The target was a response regulator receiver protein from Actinoplanes, or possibly a single domain of it. Its binding site was a largely hydrophobic surface formed by helices and bordered by loops.

Target sequence: MQPPTVLIADDDEGVRELLAFKLRAAGYRTLEADDGRTALALAVNERPQLVLLDVGMPGLDGLGFCYELHSSPQTAGIPVIIISGRGAAADVLLGHMSGAEDYLVKPFSPAELLRRVERLVPLEG

Starting minibinder, 63 residues: SEERRRRITEDFLRRILAIFLQFERDKARLKALGIGQEAFIEMKRRSWEAAMRLVREHRRLMQ

Co-folded model of the target and the binder:
């Protein structure tokens, strides 16, 4: 049985590499995307157990990506954690209305993110 | 002016919150009735479209 896969969709290479390192060290497999269209294609084709989504990514509107992912029965079950530099109440509410399971405002520690990932996709369950 | 922009944003926040609260009530009702996935998708679609109309209006007014 393979470990669960987390798709990291963030256009900041440093953040993406750090998150991938921490998730792999914890036991997850990772996929990476630096734009919304690539992220959507990977989510559809690879069917990860979780998506970490930076809504500031260029290309496809990040909230629109989350909505599109949850509008198809084939991918509607994939949980999404939104990562955003925007913490205004409207942004958070829109995030939840797009179908996201959680909304994490930058800056955050990798440990905090890992706890949220583990809650949604437990290792060796 | 700053005052006008503040009032526009406050109105936007109030209307978005109203849509969100209705969305949560509808979600709870559908769950309690055991209604299938297609109804959830349609309810979500309606709420999202209403929210997006408000977002576009707010963006236009703030330009």
């Amino acid at each position: 049985m393979q470990p669960p896969t987390v798709l990291i969709a963030d256009d900041d290479e440093g953040v993406r590499e750090l998150l991938a390192f921490k998730l792999r060290a914890a036991g997850y497999r990772t996929l990476e995307a630096d734009d919304g269209r690539t992220a959507l294609a990977l989510a559809v084709n690879e069917r990860p157990q979780l998506v970490l989504l930076d809504v500031g990514m260029p290309g496809l509107d990040g909230l629109g990506f989350c909505y599109e992912l949850h509008s198809s029965p084939q991918t509607a079950g994939i949980p999404v954690i939104i990562i955003s530099g925007r913490g205004a109440a409207a942004d958070v509410l829109l995030g939840h209305m797009s179908g996201a399971e959680d909304y994490l405002v930058k800056p955050f520690s990798p440990a905090e993110l890992l706890r949220r990932v583990e809650r949604l996709v437990p290792l060796e369950g | 002016s700053e005052e006008r922009r503040r009032r526009i944003t406050e109105d936007f926040l109030r209307r978005i919150l109203a849509i969100f609260l209705q969305f949560e009530r509808d979600k709870a009702r559908l769950k309690a009735l055991g209604i299938g996935q297609e109804a959830f998708i349609e309810m979500k679609r309606r709420s999202w479209e209403a929210a997006m109309r408000l977002v576009r209006e707010h963006r236009r007014l703030m330009q």

In the starting design, binder helix 1 placed F12 and L13 against target A90, I16 and F20 against L93, and I19, F20 and F23 against M97. From binder helix 2, K44 met target Y67, W48 lay against L63, Y67, M97 and S98, and V55 touched L94.

All structures and outcomes here were computed predictions, not laboratory measurements. Each trial made one replacement in the best design so far, called the parent, and was compared with it.

## Trial 1: L13->F

The replacement L13->F in helix 1 ranked worse than the parent. Leucine had rested against target A90, whereas the phenylalanine variant could not be placed on the target with confidence. A rigid aromatic ring may have needed more room than this position offered. L13 was retained.

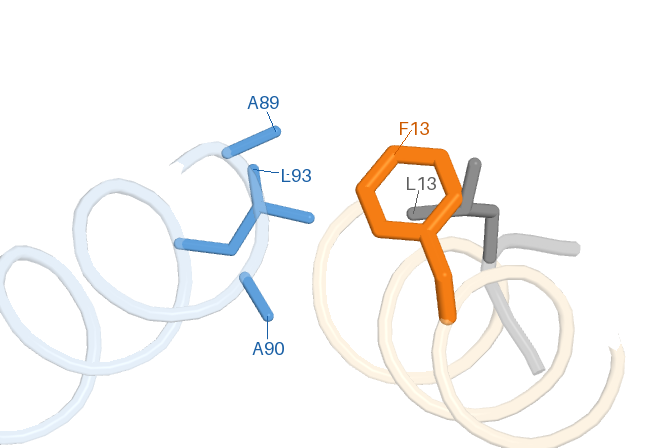
L13->F near target A89, A90 and L93, with the old side chain in gray, the new one in orange and target residues in blue. Throughout, dashed lines are the polar contacts of just the one model drawn; the text counts only contacts that most of the models share.

## Trial 2: F20->N

With F20->N, the design scored below the parent. The helix 1 phenylalanine had covered target L93 and M97, and no reliable complex was predicted without it. Asparagine is small and polar, and its amide was probably a poor partner for these nonpolar side chains. The parent kept F20.

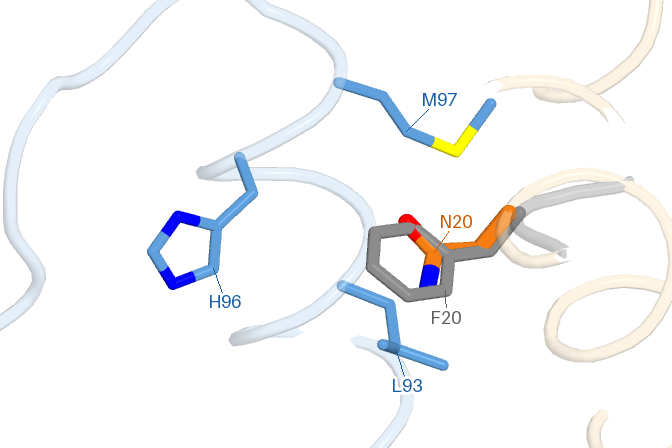
F20->N, with the variant overlaid on the parent's pose, beside target L93, H96 and M97.

## Trial 3: I35->A

The replacement I35->A came out far ahead in the prediction. Position 35 lay in a binder loop, and neither isoleucine nor alanine made a consistent contact with the target, so the contacts did not explain the gain. One possibility is that a smaller side chain let the loop or the neighboring helices settle more favorably. This variant became the parent.

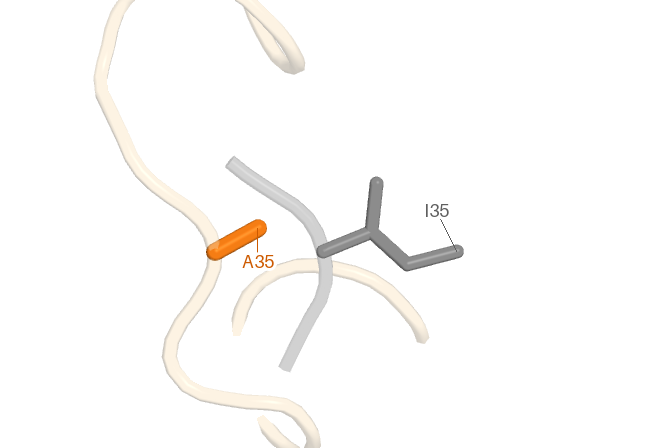
I35->A, with no target residue near enough to be shown.

## Trial 4: I19->F

Introducing I19->F gave a design that ranked far worse. Isoleucine in helix 1 had leaned on target M97, while the variant had no dependable position on the target. Both side chains are hydrophobic, which suggests that the difficulty lay in the breadth and stiffness of the ring. I19 stayed.

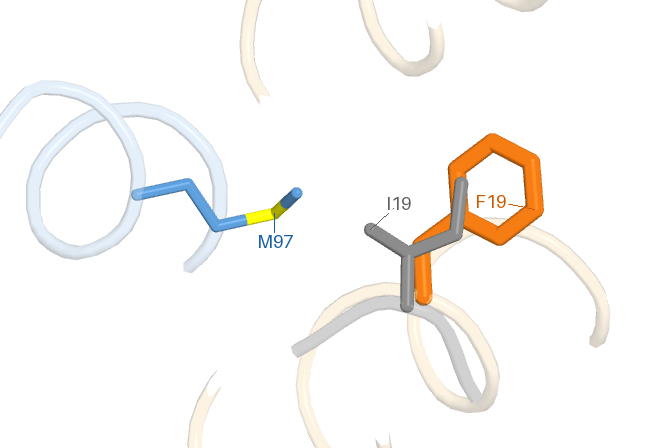
I19->F beside target M97.

## Trial 5: I19->R

The I19->R variant scored about level with the parent. Where isoleucine had packed against target M97, arginine only grazed it. Close packing here therefore seemed dispensable, and a flexible side chain may have been tolerated because it could turn its charge toward solvent. The replacement was not carried forward.

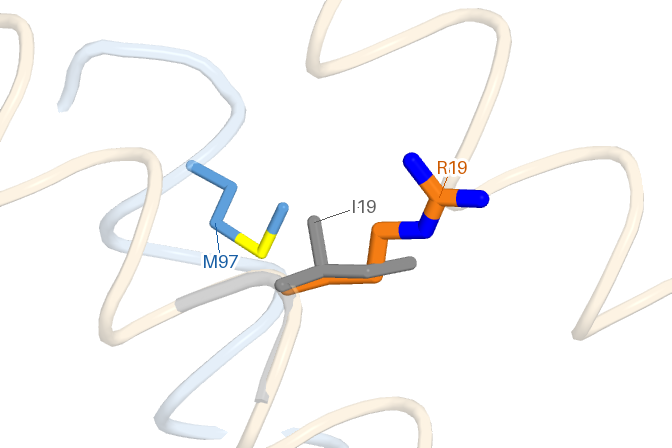
I19->R and the nearby target residue M97.

## Trial 6: I19->W

With I19->W, the design was predicted to bind far worse. The parent's contact between I19 and target M97 gave way to an uncertain placement of the whole binder. Taken with phenylalanine and arginine, this result suggested that the position could accommodate a long, flexible chain but not a bulky aromatic ring. The parent was unchanged.

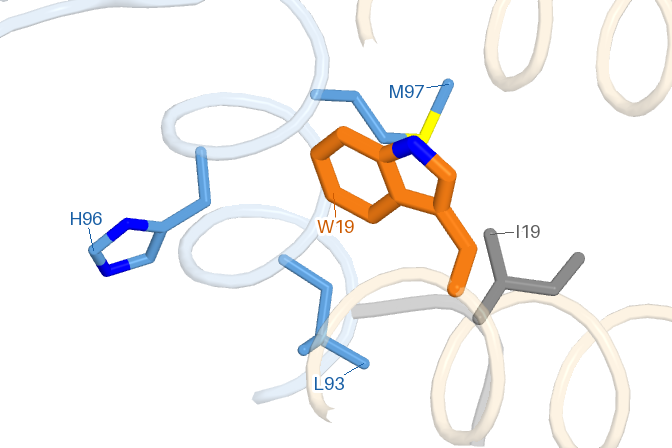
I19->W near target L93, H96 and M97.

## Trial 7: W48->V

In helix 2, W48->V scored far below the parent. Tryptophan had spanned target L63, Y67, M97 and S98, and the valine variant yielded no trustworthy complex. The broad indole ring can cover aliphatic and aromatic neighbors at once, a surface that the short valine probably could not reach across. W48 was kept.

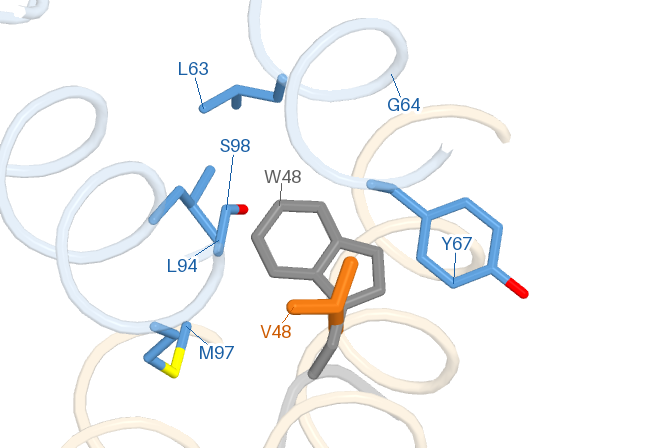
W48->V among target L63, G64, Y67, L94, M97 and S98.

## Trial 8: Q37->Y

The replacement Q37->Y came out behind in the prediction. Glutamine in helix 2 had touched P73 in a target loop. Tyrosine preserved that contact, reached A76 and formed a hydrogen bond to the backbone of S72. These additions did not explain the decline, and they showed that a side chain can gain contacts without improving the design. Q37 remained.

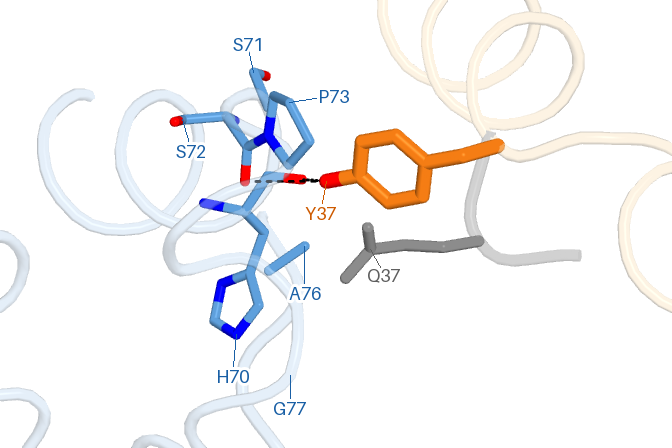
Q37->Y beside target H70, S71, S72, P73, A76 and G77.

## Trial 9: I16->L

The I16->L variant ranked better than the parent. In helix 1, isoleucine had met target L93, whereas leucine nestled among A90, L93, L94 and M97. The two residues are isomers, but leucine branches farther from the backbone, which probably let it fill this hydrophobic patch more fully. Its greater preference for helices may also have helped. L16 joined A35 in the new parent.

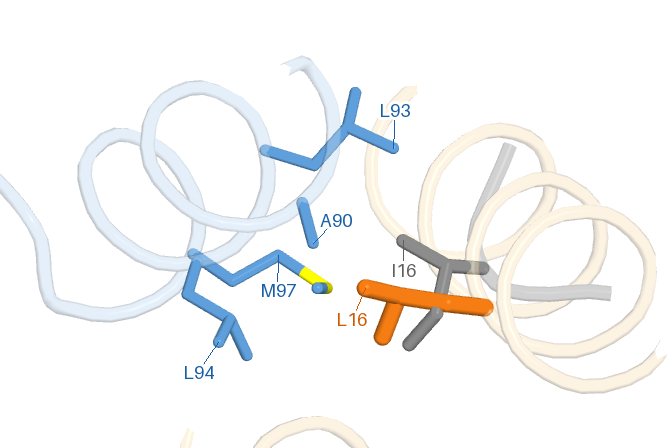
I16->L among target A90, L93, L94 and M97.

## Trial 10: L16->Y

By the score, L16->Y was far inferior to the parent. Leucine had fitted against target A90, L93, L94 and M97, but with tyrosine the binding arrangement became uncertain. The larger ring may have crowded the patch or carried its hydroxyl into nonpolar surroundings. L16 was retained.

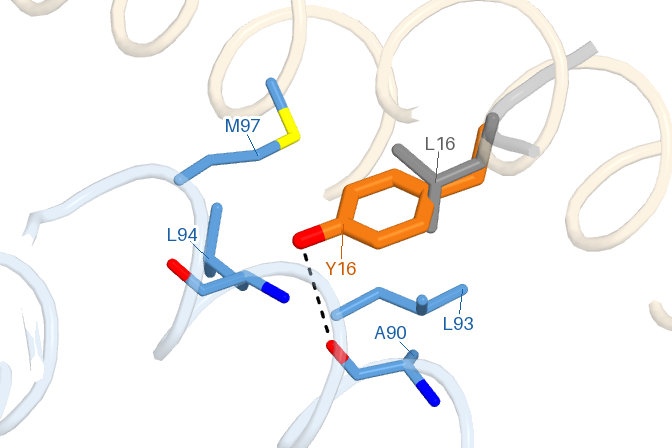
L16->Y facing target A90, L93, L94 and M97.

## Trial 11: K44->R

With K44->R, the design was predicted to bind better. In the parent, this helix 2 lysine only brushed target Y67. Arginine lay against Y67, H70 and G99 and formed a hydrogen bond to the backbone of M97. Since both residues are positively charged, the gain probably came from the reach, flat shape and hydrogen bond donors of the guanidinium group. R44 was carried forward with L16 and A35.

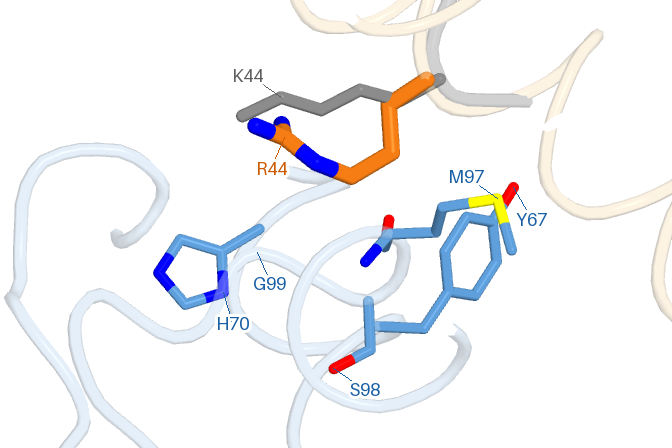
K44->R near target Y67, H70, M97, S98 and G99.

## Trial 12: R44->N

The replacement R44->N scored below the parent. Asparagine made only glancing contact with target Y67, giving up arginine's packing on H70 and G99 and its hydrogen bond to the M97 backbone. An amide can also donate hydrogen bonds, but this side chain was presumably too short to reach the same partner. R44 stayed.

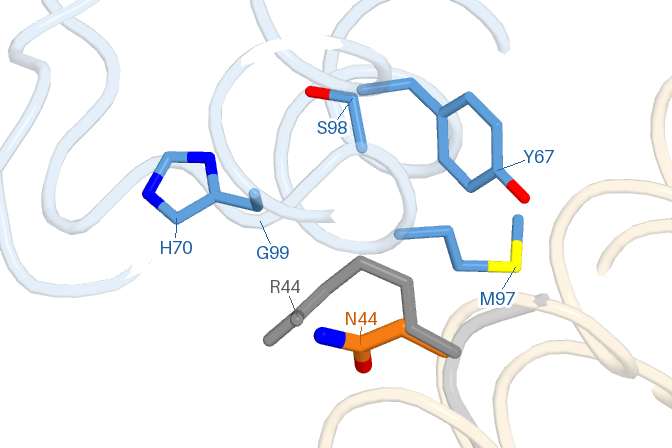
R44->N beside target Y67, H70, M97, S98 and G99.

## Trial 13: R45->L

The R45->L variant came out far behind in the prediction. At this helix 2 position, both arginine and leucine merely skimmed target Y67, and elsewhere binder L17 gained a contact with target L93. Neither observation accounted for the loss. A charged residue may have been better suited to a position that was probably exposed to solvent. The parent kept R45.

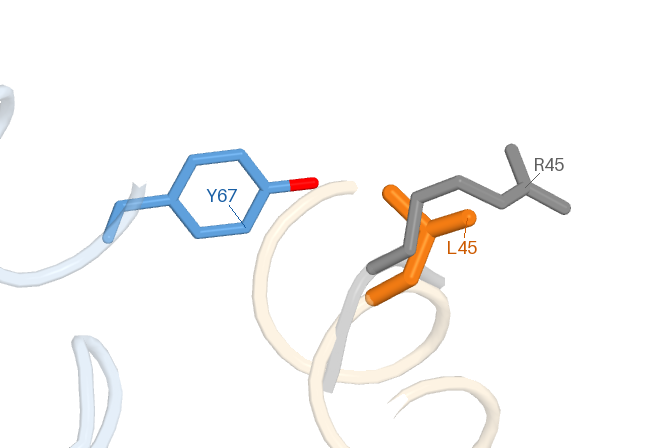
R45->L next to target Y67.

## Trial 14: F20->I

With F20->I, the design ranked far worse. Isoleucine still touched target L93 and M97, as phenylalanine had, and binder S47 picked up a contact with M97. However, binder F12 and L13 lost target A90, and binder L16 lost target L93. The shorter, branched side chain may have maintained its own contacts by shifting helix 1 at its neighbors' expense. F20 was retained.

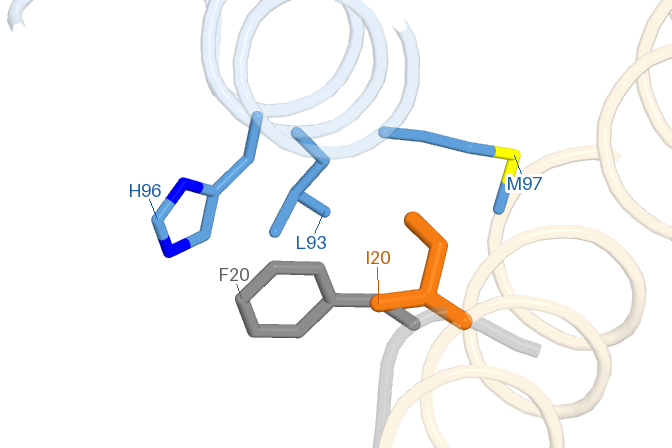
F20->I facing target L93, H96 and M97.

## Trial 15: L13->A

The replacement L13->A ranked about the same as the parent. Alanine did not maintain leucine's contact with target A90. Elsewhere, binder L17 and I19 gained contacts with target L93 and M97 respectively, while binder L16 lost M97. This redistribution may have offset the loss, and position 13 appeared to tolerate a smaller side chain more readily than a larger one. The parent was unchanged.

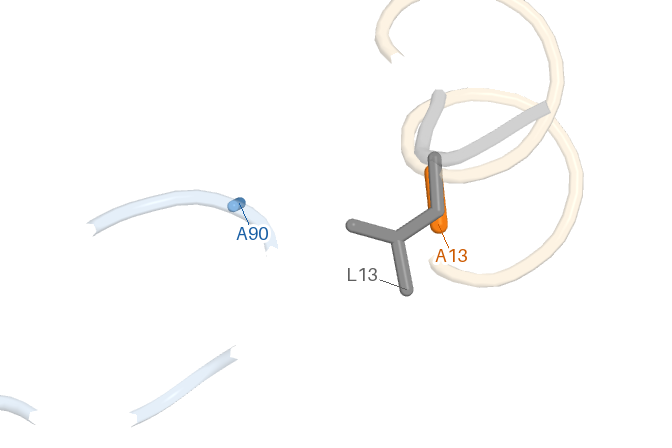
L13->A beside target A90.

## Trial 16: R45->K

The R45->K variant came out roughly even with the parent. Lysine, like arginine, lay just within reach of target Y67, and binder L17 again gained a contact with target L93. Because that contact had also appeared with leucine at position 45, it could not distinguish the outcomes. The comparison pointed instead to a preference for positive charge, or at least polarity. R45 remained.

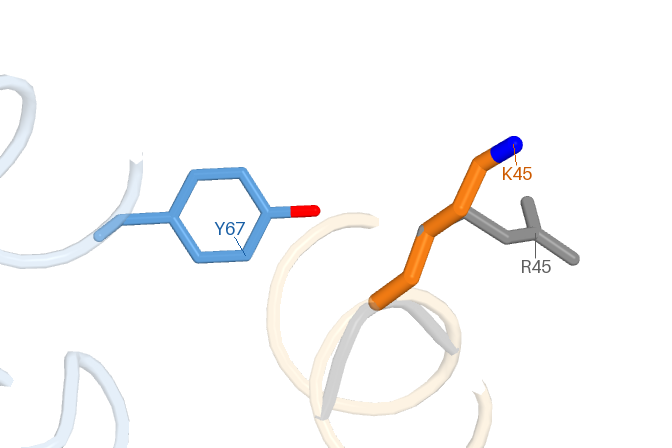
R45->K and the nearby target residue Y67.

## Trial 17: F23->G

With F23->G, the design scored on a par with the parent. Removing the helix 1 ring abolished its contact with target M97, and binder W48 lost target L94. Meanwhile, binder L17 met target L93, binder F20 reached target H96, and binder R44 formed a hydrogen bond to the backbone of target H70. These adjustments may have compensated for the missing ring. The replacement was not adopted.

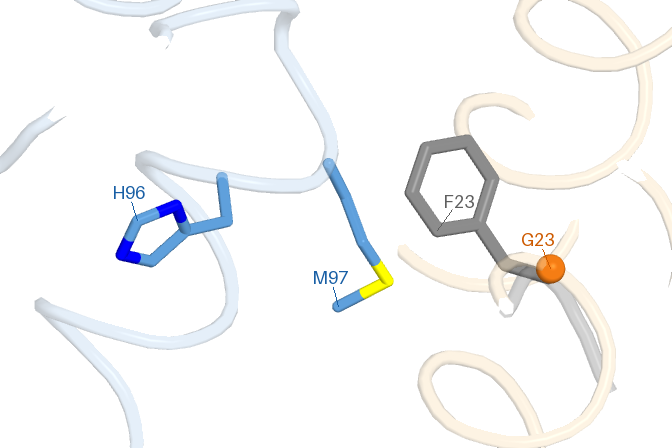
F23->G near target H96 and M97.

## The final design and the target's preferences

The best design combined I16->L/I35->A/K44->R. It ranked far better than the starting design, and its interface was predicted with confidence.

Final sequence: SEERRRRITEDFLRRLLAIFLQFERDKARLKALGAGQEAFIEMRRRSWEAAMRLVREHRRLMQ

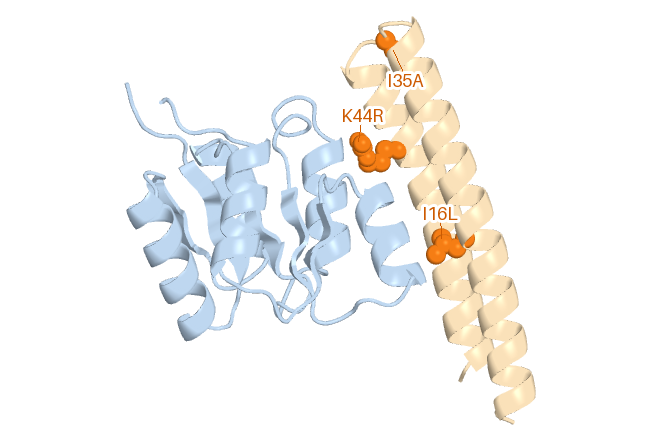
The whole final complex, with the target in pale blue, the binder in pale orange and the side chains that differ from the start as orange spheres.

The predictions favored a binder that covered the target's hydrophobic surface around M97 with two helices. On helix 1, they favored leucine at position 16 against target A90, L93, L94 and M97, and phenylalanine at 20 over L93 and M97. On helix 2, they favored a broad tryptophan at 48, bridging from target L63 and Y67 to L94, M97 and S98, and arginine at 44, lying against Y67 and H70 while hydrogen bonding to the M97 backbone. Binder F12, I41, A51 and V55 added nonpolar contacts but were not varied.

Positions with little or no target contact also mattered: alanine was much preferred to isoleucine at binder position 35, and arginine or lysine to leucine at 45. By contrast, alanine at 13, arginine at 19 and glycine at 23 were each tolerated individually. The replacements to avoid, according to the predictions, were aromatic rings at 13, 16, 19 and 37, smaller side chains at 20, 44 and 48, and a hydrophobic residue in place of the charge at 45.